The starting design is a nanobody set against a bacterial STAS/SEC14 domain-containing protein. Its loops and framework gather around one target helix, reaching a strand on one side and a second helix on the other. All structures and outcomes here are predictions of the interface, with no experiment behind them.

Target sequence: MRYNPKFKIWLDNNVLIAMVKGSWSQQDAEDFAQEFKAVVTPLLGDDWASVMLLDNWHLGVPGIEPVIKDLVRWKIARGLRYSAHVYWPSTVKEFQLDKMVQDVNSRFELQKFKQPQQAFDWLETHGFNTDNQQKLAVD

Starting nanobody: QLQLVESGGGLVQAGGSLRLSCTASGSSFPIGWFRQGPGKEREFVAVILRFTDLTYYVDSVKGRFTISRDNAKNTLYLQMNSLKSEDTAVYYCAAYSASASDDLYWGKGTRVTVSS

Computed backbone of the complex, before any changes:
Amino acid sequence: MRYNPKFKIWLDNNVLIAMVKGSWSQQDAEDFAQEFKAVVTPLLGDDWASVMLLDNWHLGVPGIEPVIKDLVRWKIARGLRYSAHVYWPSTVKEFQLDKMVQDVNSRFELQKFKQPQQAFDWLETHGFNTDNQQKLAVD
Amino acid sequence: QLQLVESGGGLVQAGGSLRLSCTASGSSFPIGWFRQGPGKEREFVAVILRFTDLTYYVDSVKGRFTISRDNAKNTLYLQMNSLKSEDTAVYYCAAYSASASDDLYWGKGTRVTVSS
């Protein structure tokens, strides 16, 4: 039976793009972490960047927080240099996201944007380009 | 405990084909293939995503190699067509555990030798 996850993750050059949606259970976070690690496999050994599209994400239960925090540490240890979080300003999203991104080193930078194009433009200033941003416009 | 068993390697002429298999046991899922050629570092070859079935390949094998999965058998396949001498390597199946494990697990590998 086909599984329909609350996320889609893909690569465009050295940029990992994640579109996430809905309200997450702990299982959703665990599935996301597994898929994330598989997606980034082609980039192991190089520096890479990410765009996290969070507008349609409606938070998660507290149990997701240690799962995603561990994933964040894993990413930074394995070459993540820049991450763009894209969402319309939300105090509650920012609060939960901040809990999950706490243990960062000086080689990693996170920026928050209202619009996806701003995130892609920012990554381009750091040498991380994408070829097919139109996948994000699909309904 | 995760265990990975690769098979399907062998000696083949340039331009020929081989199909590799990797069967995983335990609570983990196999994700793809790496290879290590003579005197070289282990390199990424192909991965197939568990939840979306998207595939990614190293540039040197695009259009020639196809990764696929049989979820009922917890088995990955790598169909290798139009083989070149540069493809000579030990091919390793890779997996992460079903938990948020930090490390890739490797099988023992299966040797592929492409003669000119």

Numbering runs sequentially along each chain, not by an antibody scheme. The binder's Arg50, Phe51 and Thr52 all hydrogen-bond through their backbones to target Glu35. Binder Ile31, Phe34, Phe44, Val47 and Leu49 cover the next helical turns, at target Ala38, Val39, Thr41 and Pro42. On the flanks, binder Tyr56 bonds to the backbone of target Leu11, and binder Tyr96 lies against target Lys37 and Trp74. Each mutant is made from the template, the best design so far, and compared with it.

Changing Phe51 to His and Tyr96 to Gln gives a large predicted loss. In the template, Phe51 rests among target Tyr3, Pro5, Phe7, Asp31 and Glu35. Both edits replace an interface aromatic with something smaller and more polar, which probably costs packing, but the mutant cannot be placed reliably and neither edit can be singled out.

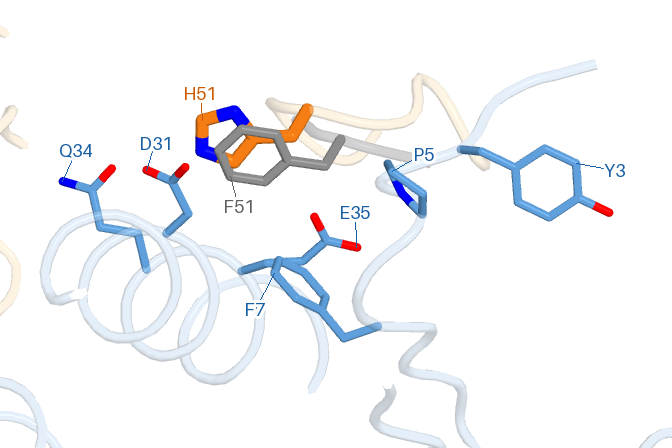
Phe51 to His near target Tyr3, Pro5, Phe7 and Glu35, with the old side chain gray, the new one orange and target residues blue. In every panel, a dashed line is a polar contact in that particular model; a bond that most other predictions lack is treated as absent in the text.

With Val47 to Leu, Leu49 to Ala and Ala98 to His, the modelled interface improves. Position 47 moves its contact from target Pro42 to Val39, while Ala49 keeps target Glu35 and releases Ala38 and Val39. His98, like the alanine, only grazes target Gln34. The longer side chain at 47 may use room freed at 49, although the edits are not tested separately. This mutant becomes the template.

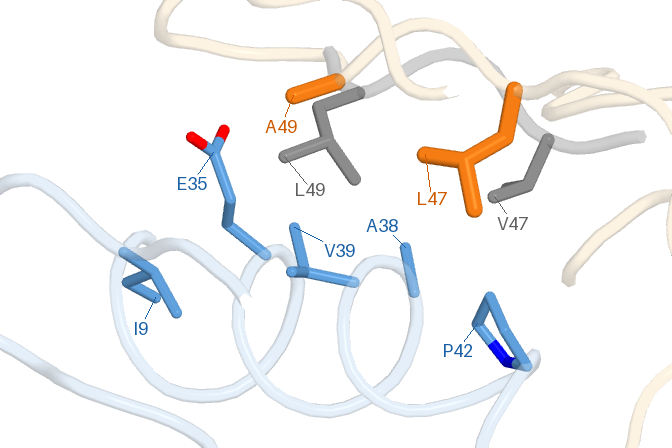
Leu49 to Ala and Val47 to Leu, with target Glu35, Ala38, Val39 and Pro42.

The mutant carrying Ile31 to Tyr, Arg50 to Lys and Tyr56 to Asp comes out behind in the prediction. Tyr31 adds a hydrogen bond to target Thr41, but Lys50 lacks arginine's bond to target Gln34. Asp56 gives up tyrosine's packing against target Trp10 and Val39 and its bond to the target Ile9 backbone. These losses, or a charge beside a nonpolar patch, may outweigh the new bond.

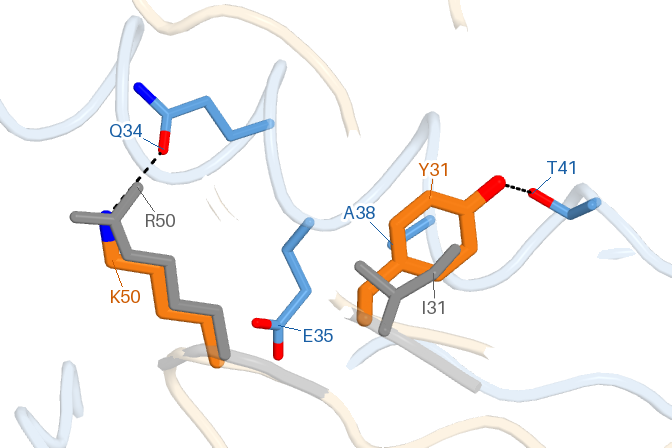
Arg50 to Lys and Ile31 to Tyr, with target Gln34, Glu35, Ala38 and Thr41.

When Ile31 goes to Met and Asp102 to Arg, predicted affinity falls. Methionine meets target Ala38 as isoleucine does, and neither residue at 102 holds a stable contact. The nanobody shifts on the target, but the contacts at the edited positions do not explain the loss.

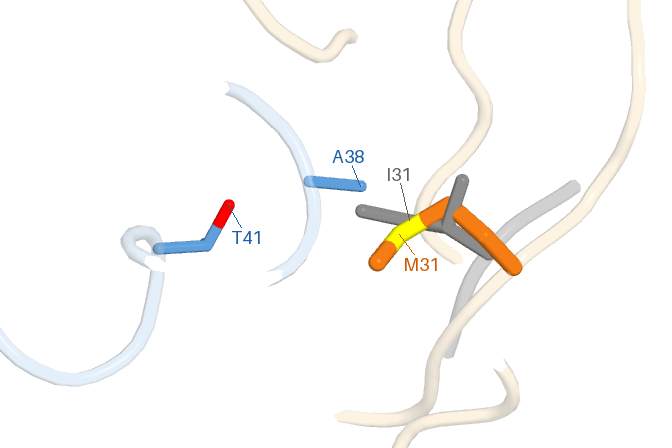
Ile31 to Met beside target Ala38 and Thr41.

Tyr96 to Trp leaves the prediction about level. Tyrosine here touches target Lys37, whereas the larger indole also reaches target Ala38, Leu44 and Trp74, and the residue bonds to target Thr41 and the Lys37 backbone. Binder Tyr56 meanwhile loses its hold on target Ile9 and Val39, perhaps offsetting this. The template keeps tyrosine.

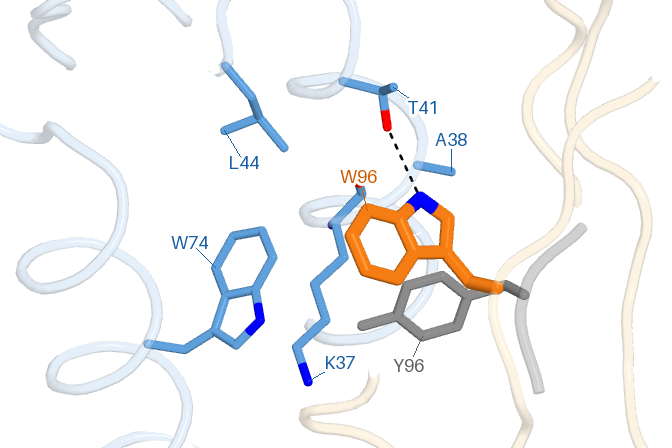
Tyr96 to Trp among target Lys37, Ala38, Thr41, Leu44 and Trp74.

After Phe51 to Tyr and Thr52 to Glu, the modelled interface deteriorates. Tyr51 retains its backbone bond to target Glu35. Thr52, however, bonds to that glutamate through both backbone and hydroxyl, and Glu52 does neither, lying against target Lys8 instead. Replacing a small donor with a like charge beside the carboxylate is a plausible cause, though the tyrosine may contribute.

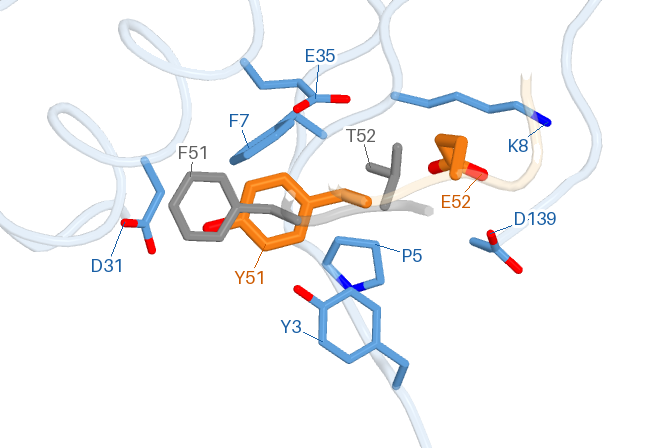
Phe51 to Tyr and Thr52 to Glu, with target Tyr3, Phe7, Lys8 and Glu35.

Tyr96 to Arg makes no clear difference to predicted affinity. Arginine stays against target Lys37 and bonds to its backbone and to target Thr41, while binder Asp103 loses a salt bridge to target Arg78. Position 96 seems to accept quite different large side chains that can lie along the lysine. The edit is not kept.

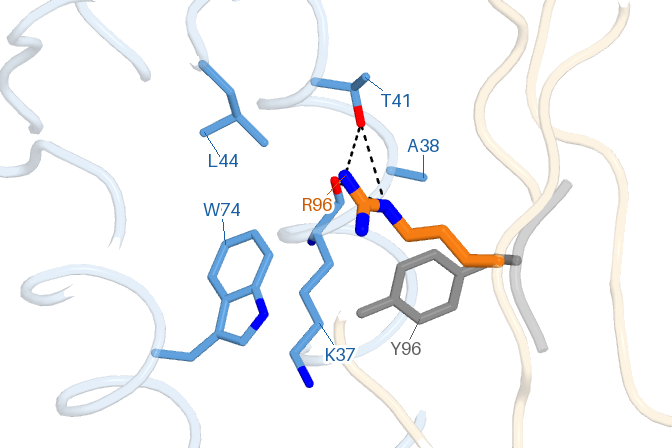
Tyr96 to Arg near target Lys37, Thr41 and Trp74.

Ser101 to Asp together with Asp102 to Ser brings a predicted gain. The acid moves one place along the loop, with no stable contact in either position, and Ser102 just brushes target Trp74. Elsewhere, binder Phe29 picks up target Gln34, binder Ile31 reaches target Thr41, and binder Tyr96 bonds to the target Lys37 backbone. The benefit may therefore be indirect, through better seating of the loop. Both edits enter the template.

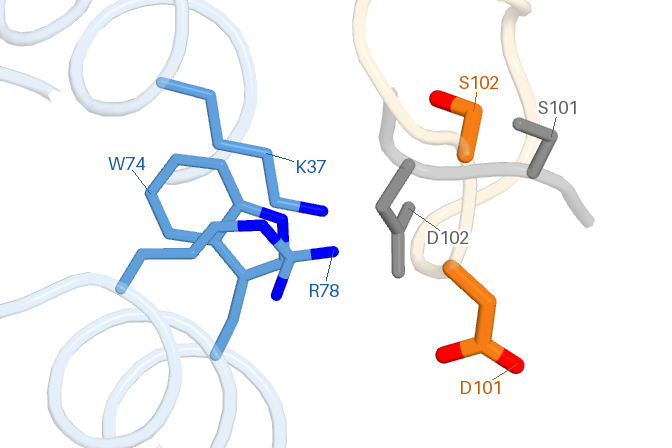
Asp102 to Ser and Ser101 to Asp, with target Lys37, Trp74 and Arg78.

Combining Phe29 to Trp, Leu47 to Tyr and Tyr56 to Phe makes predicted affinity fall sharply. No dependable binding mode emerges. The template's Phe29 touches target Gln34, and its Leu47 and Tyr56 share target Val39, so added bulk could crowd the helix. Phe56 also lacks the hydroxyl that bonds to the target Ile9 backbone.

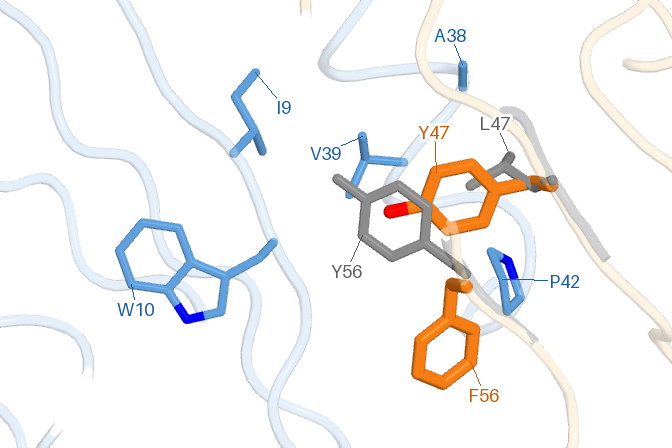
Leu47 to Tyr and Tyr56 to Phe, with target Ile9, Trp10, Val39 and Pro42.

Leu47 to Ile comes out ahead in the prediction. The side chain trades target Val39 for Pro42. Binder Leu54 leaves target Lys8 to settle on target Trp10 and Val39, and binder Tyr56 bonds to the target Leu11 backbone. Because the two isomers are the same size, shape is the likely reason: branching nearer the backbone may leave Val39 open to a neighbor. Ile47 is carried forward.

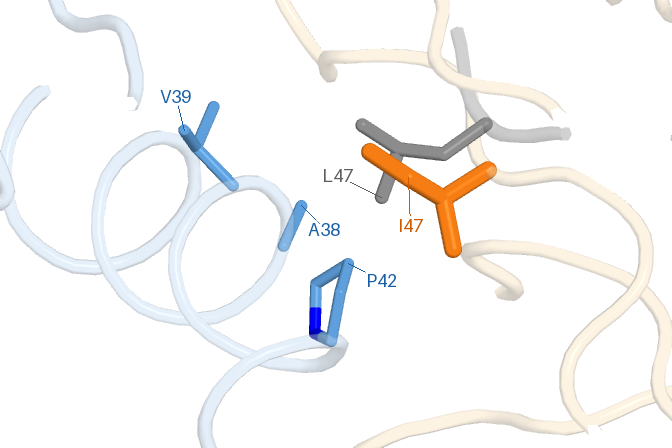
Leu47 to Ile beside target Ala38, Val39 and Pro42.

With Ile31 to Met, Ser102 to Arg and Asp103 to Thr, the modelled interface deteriorates severely, and the nanobody's placement becomes uncertain. In the template, Ile31 covers target Ala38 and Thr41, Ser102 bonds to target Lys37, Trp74 and Arg78, and Asp103 pairs with that arginine. Adding a positive charge and removing a negative one probably suits this basic patch poorly, although the methionine cannot be cleared.

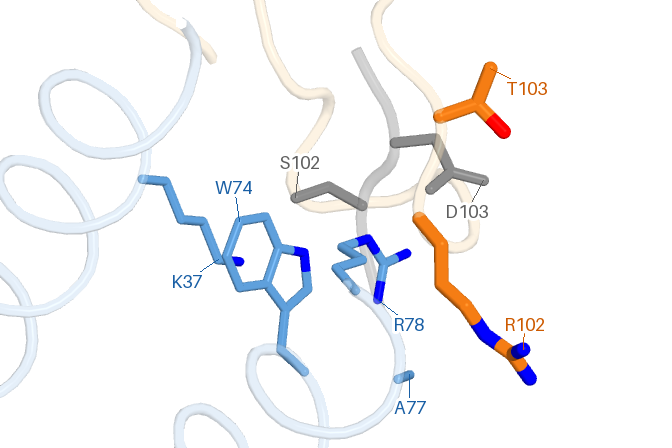
Ser102 to Arg and Asp103 to Thr, laid onto the template's pose, with target Lys37, Trp74 and Arg78.

Ser99 to Gly is neutral in the prediction and is not adopted. The bond from this position to target Lys37 uses the binder's backbone, so glycine keeps it, and the serine side chain appears dispensable.

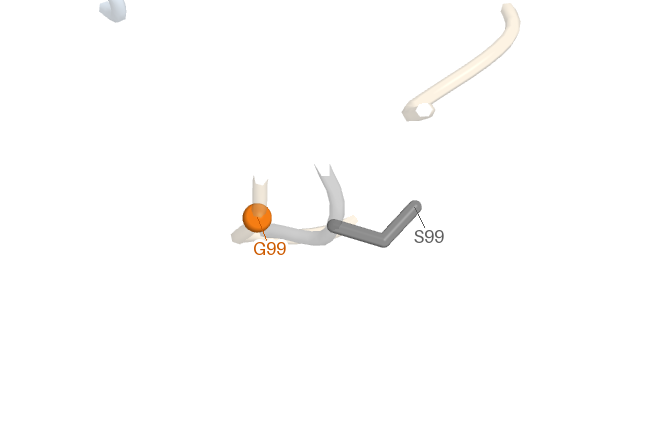
Ser99 to Gly, with no target residue close enough to be drawn.

The pair Ala100 to Ser and Ser102 to Tyr holds predicted affinity roughly steady. Position 100 lets go of target Lys37 and Asp70, and binder Asp101 loses the salt bridge it makes in this template to target Arg78. Tyr102 lies against target Lys37 and Trp74 and keeps a backbone bond to the latter, so packing may compensate for lost polar contacts. The template stands.

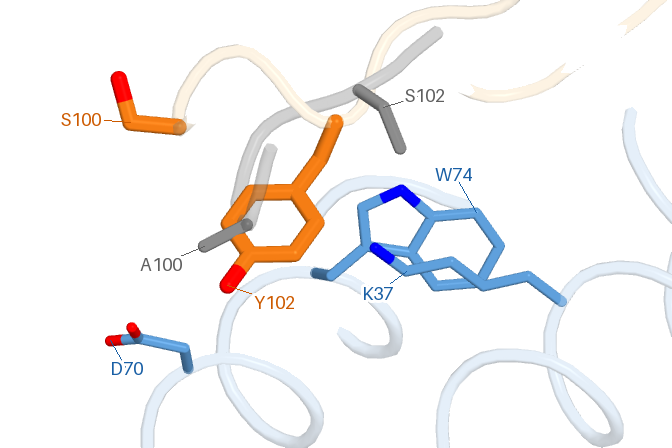
Ser102 to Tyr and Ala100 to Ser, with target Lys37, Asp70 and Trp74.

Tyr56 to Ala yields neither a predicted gain nor a loss. The hydrogen bond and packing at target Leu11 disappear, while binder Leu104 gains contact with target Thr41. The tyrosine seems to contribute less than its contacts suggest, though it stays in the template.

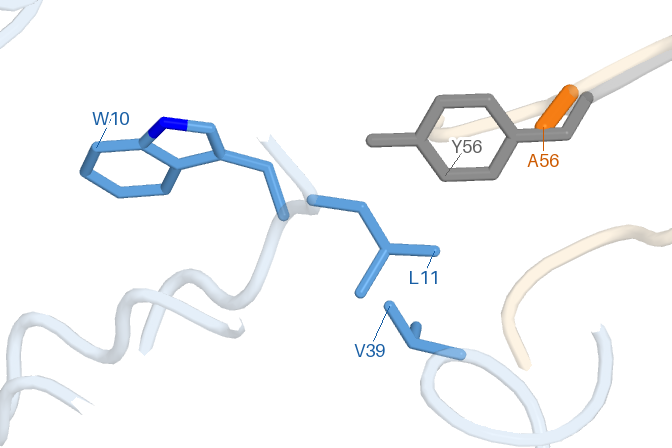
Tyr56 to Ala near target Trp10, Leu11 and Val39.

Tyr56 to Phe produces a predicted loss. The missing hydroxyl alone cannot account for it, since alanine lacks one too. The ring leaves target Leu11 for Trp10 and Val39, the very residues that binder Leu54 now loses. An untethered ring may displace a useful neighbor, which alanine is too small to do.

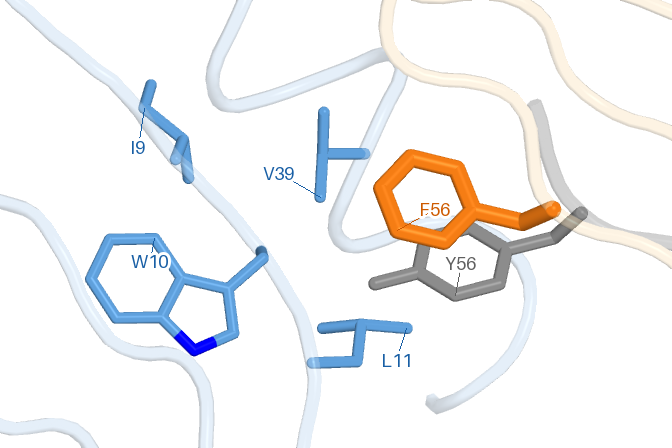
Tyr56 to Phe near target Ile9, Trp10, Leu11 and Val39.

Phe29 to Ala with Asp103 to Ser leaves the modelled interface about as good as before. Packing against target Gln34 goes at position 29, and the salt bridge from 103 to target Arg78 fades to a glancing touch. New bonds, from binder Tyr96 to the target Lys37 backbone and from binder Ser102 to target Trp74, may make up the difference. Neither edit is retained.

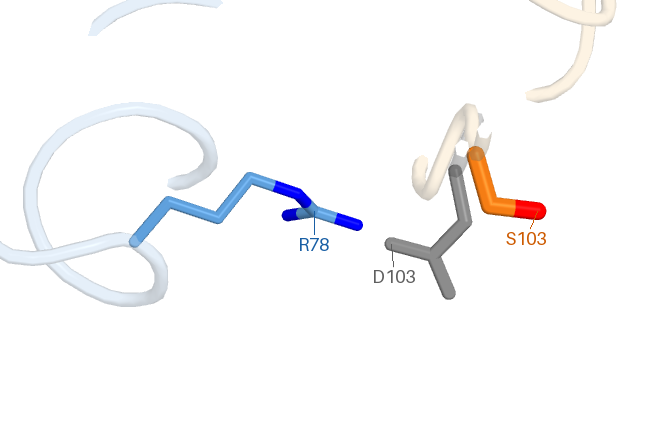
Asp103 to Ser beside target Arg78.

The best design overall is the template that emerges from Leu47 to Ile. It differs from the start by Val47 to Ile, Leu49 to Ala, Ala98 to His, Ser101 to Asp and Asp102 to Ser, and it comes out far ahead in the prediction, with a confidently modelled interface.

Final nanobody: QLQLVESGGGLVQAGGSLRLSCTASGSSFPIGWFRQGPGKEREFVAIIARFTDLTYYVDSVKGRFTISRDNAKNTLYLQMNSLKSEDTAVYYCAAYSHSADSDLYWGKGTRVTVSS

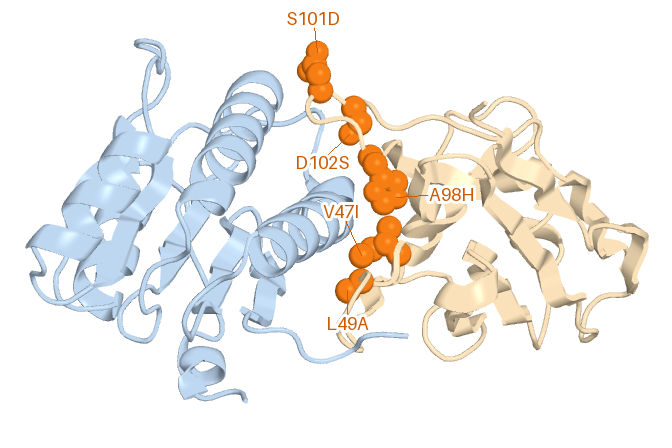
The whole final complex, with the target pale blue, the binder pale orange and side chains that differ from the start as orange spheres.

The predictions favor a binder that surrounds target Glu35 with backbone donors from positions 50 to 52, with Arg50 reaching target Gln34, an aromatic Phe51 and a small hydroxyl-bearing Thr52. Along the target's Ala38 to Pro42 stretch they favor well-fitted nonpolar side chains, such as binder Ile31, Leu54 and isoleucine over leucine at 47. Toward target Lys37, Trp74 and Arg78 they favor a loop offering backbone bonds, with Asp101 and Ser102. Binder position 96 accepts Tyr, Trp or Arg, and the side chains at 29, 56, 99 and 103 can be trimmed in the mutants tried with little predicted cost.

The clearest thing to avoid is phenylalanine at binder position 56. Evidence from combined edits also cautions against histidine at 51 with glutamine at 96, an acid at 52, added bulk at 29 and 47, and methionine at 31 with arginine at 102. Extra contacts alone do not raise predicted affinity here, and a side chain seems to do best when it leaves its neighbors room to make theirs.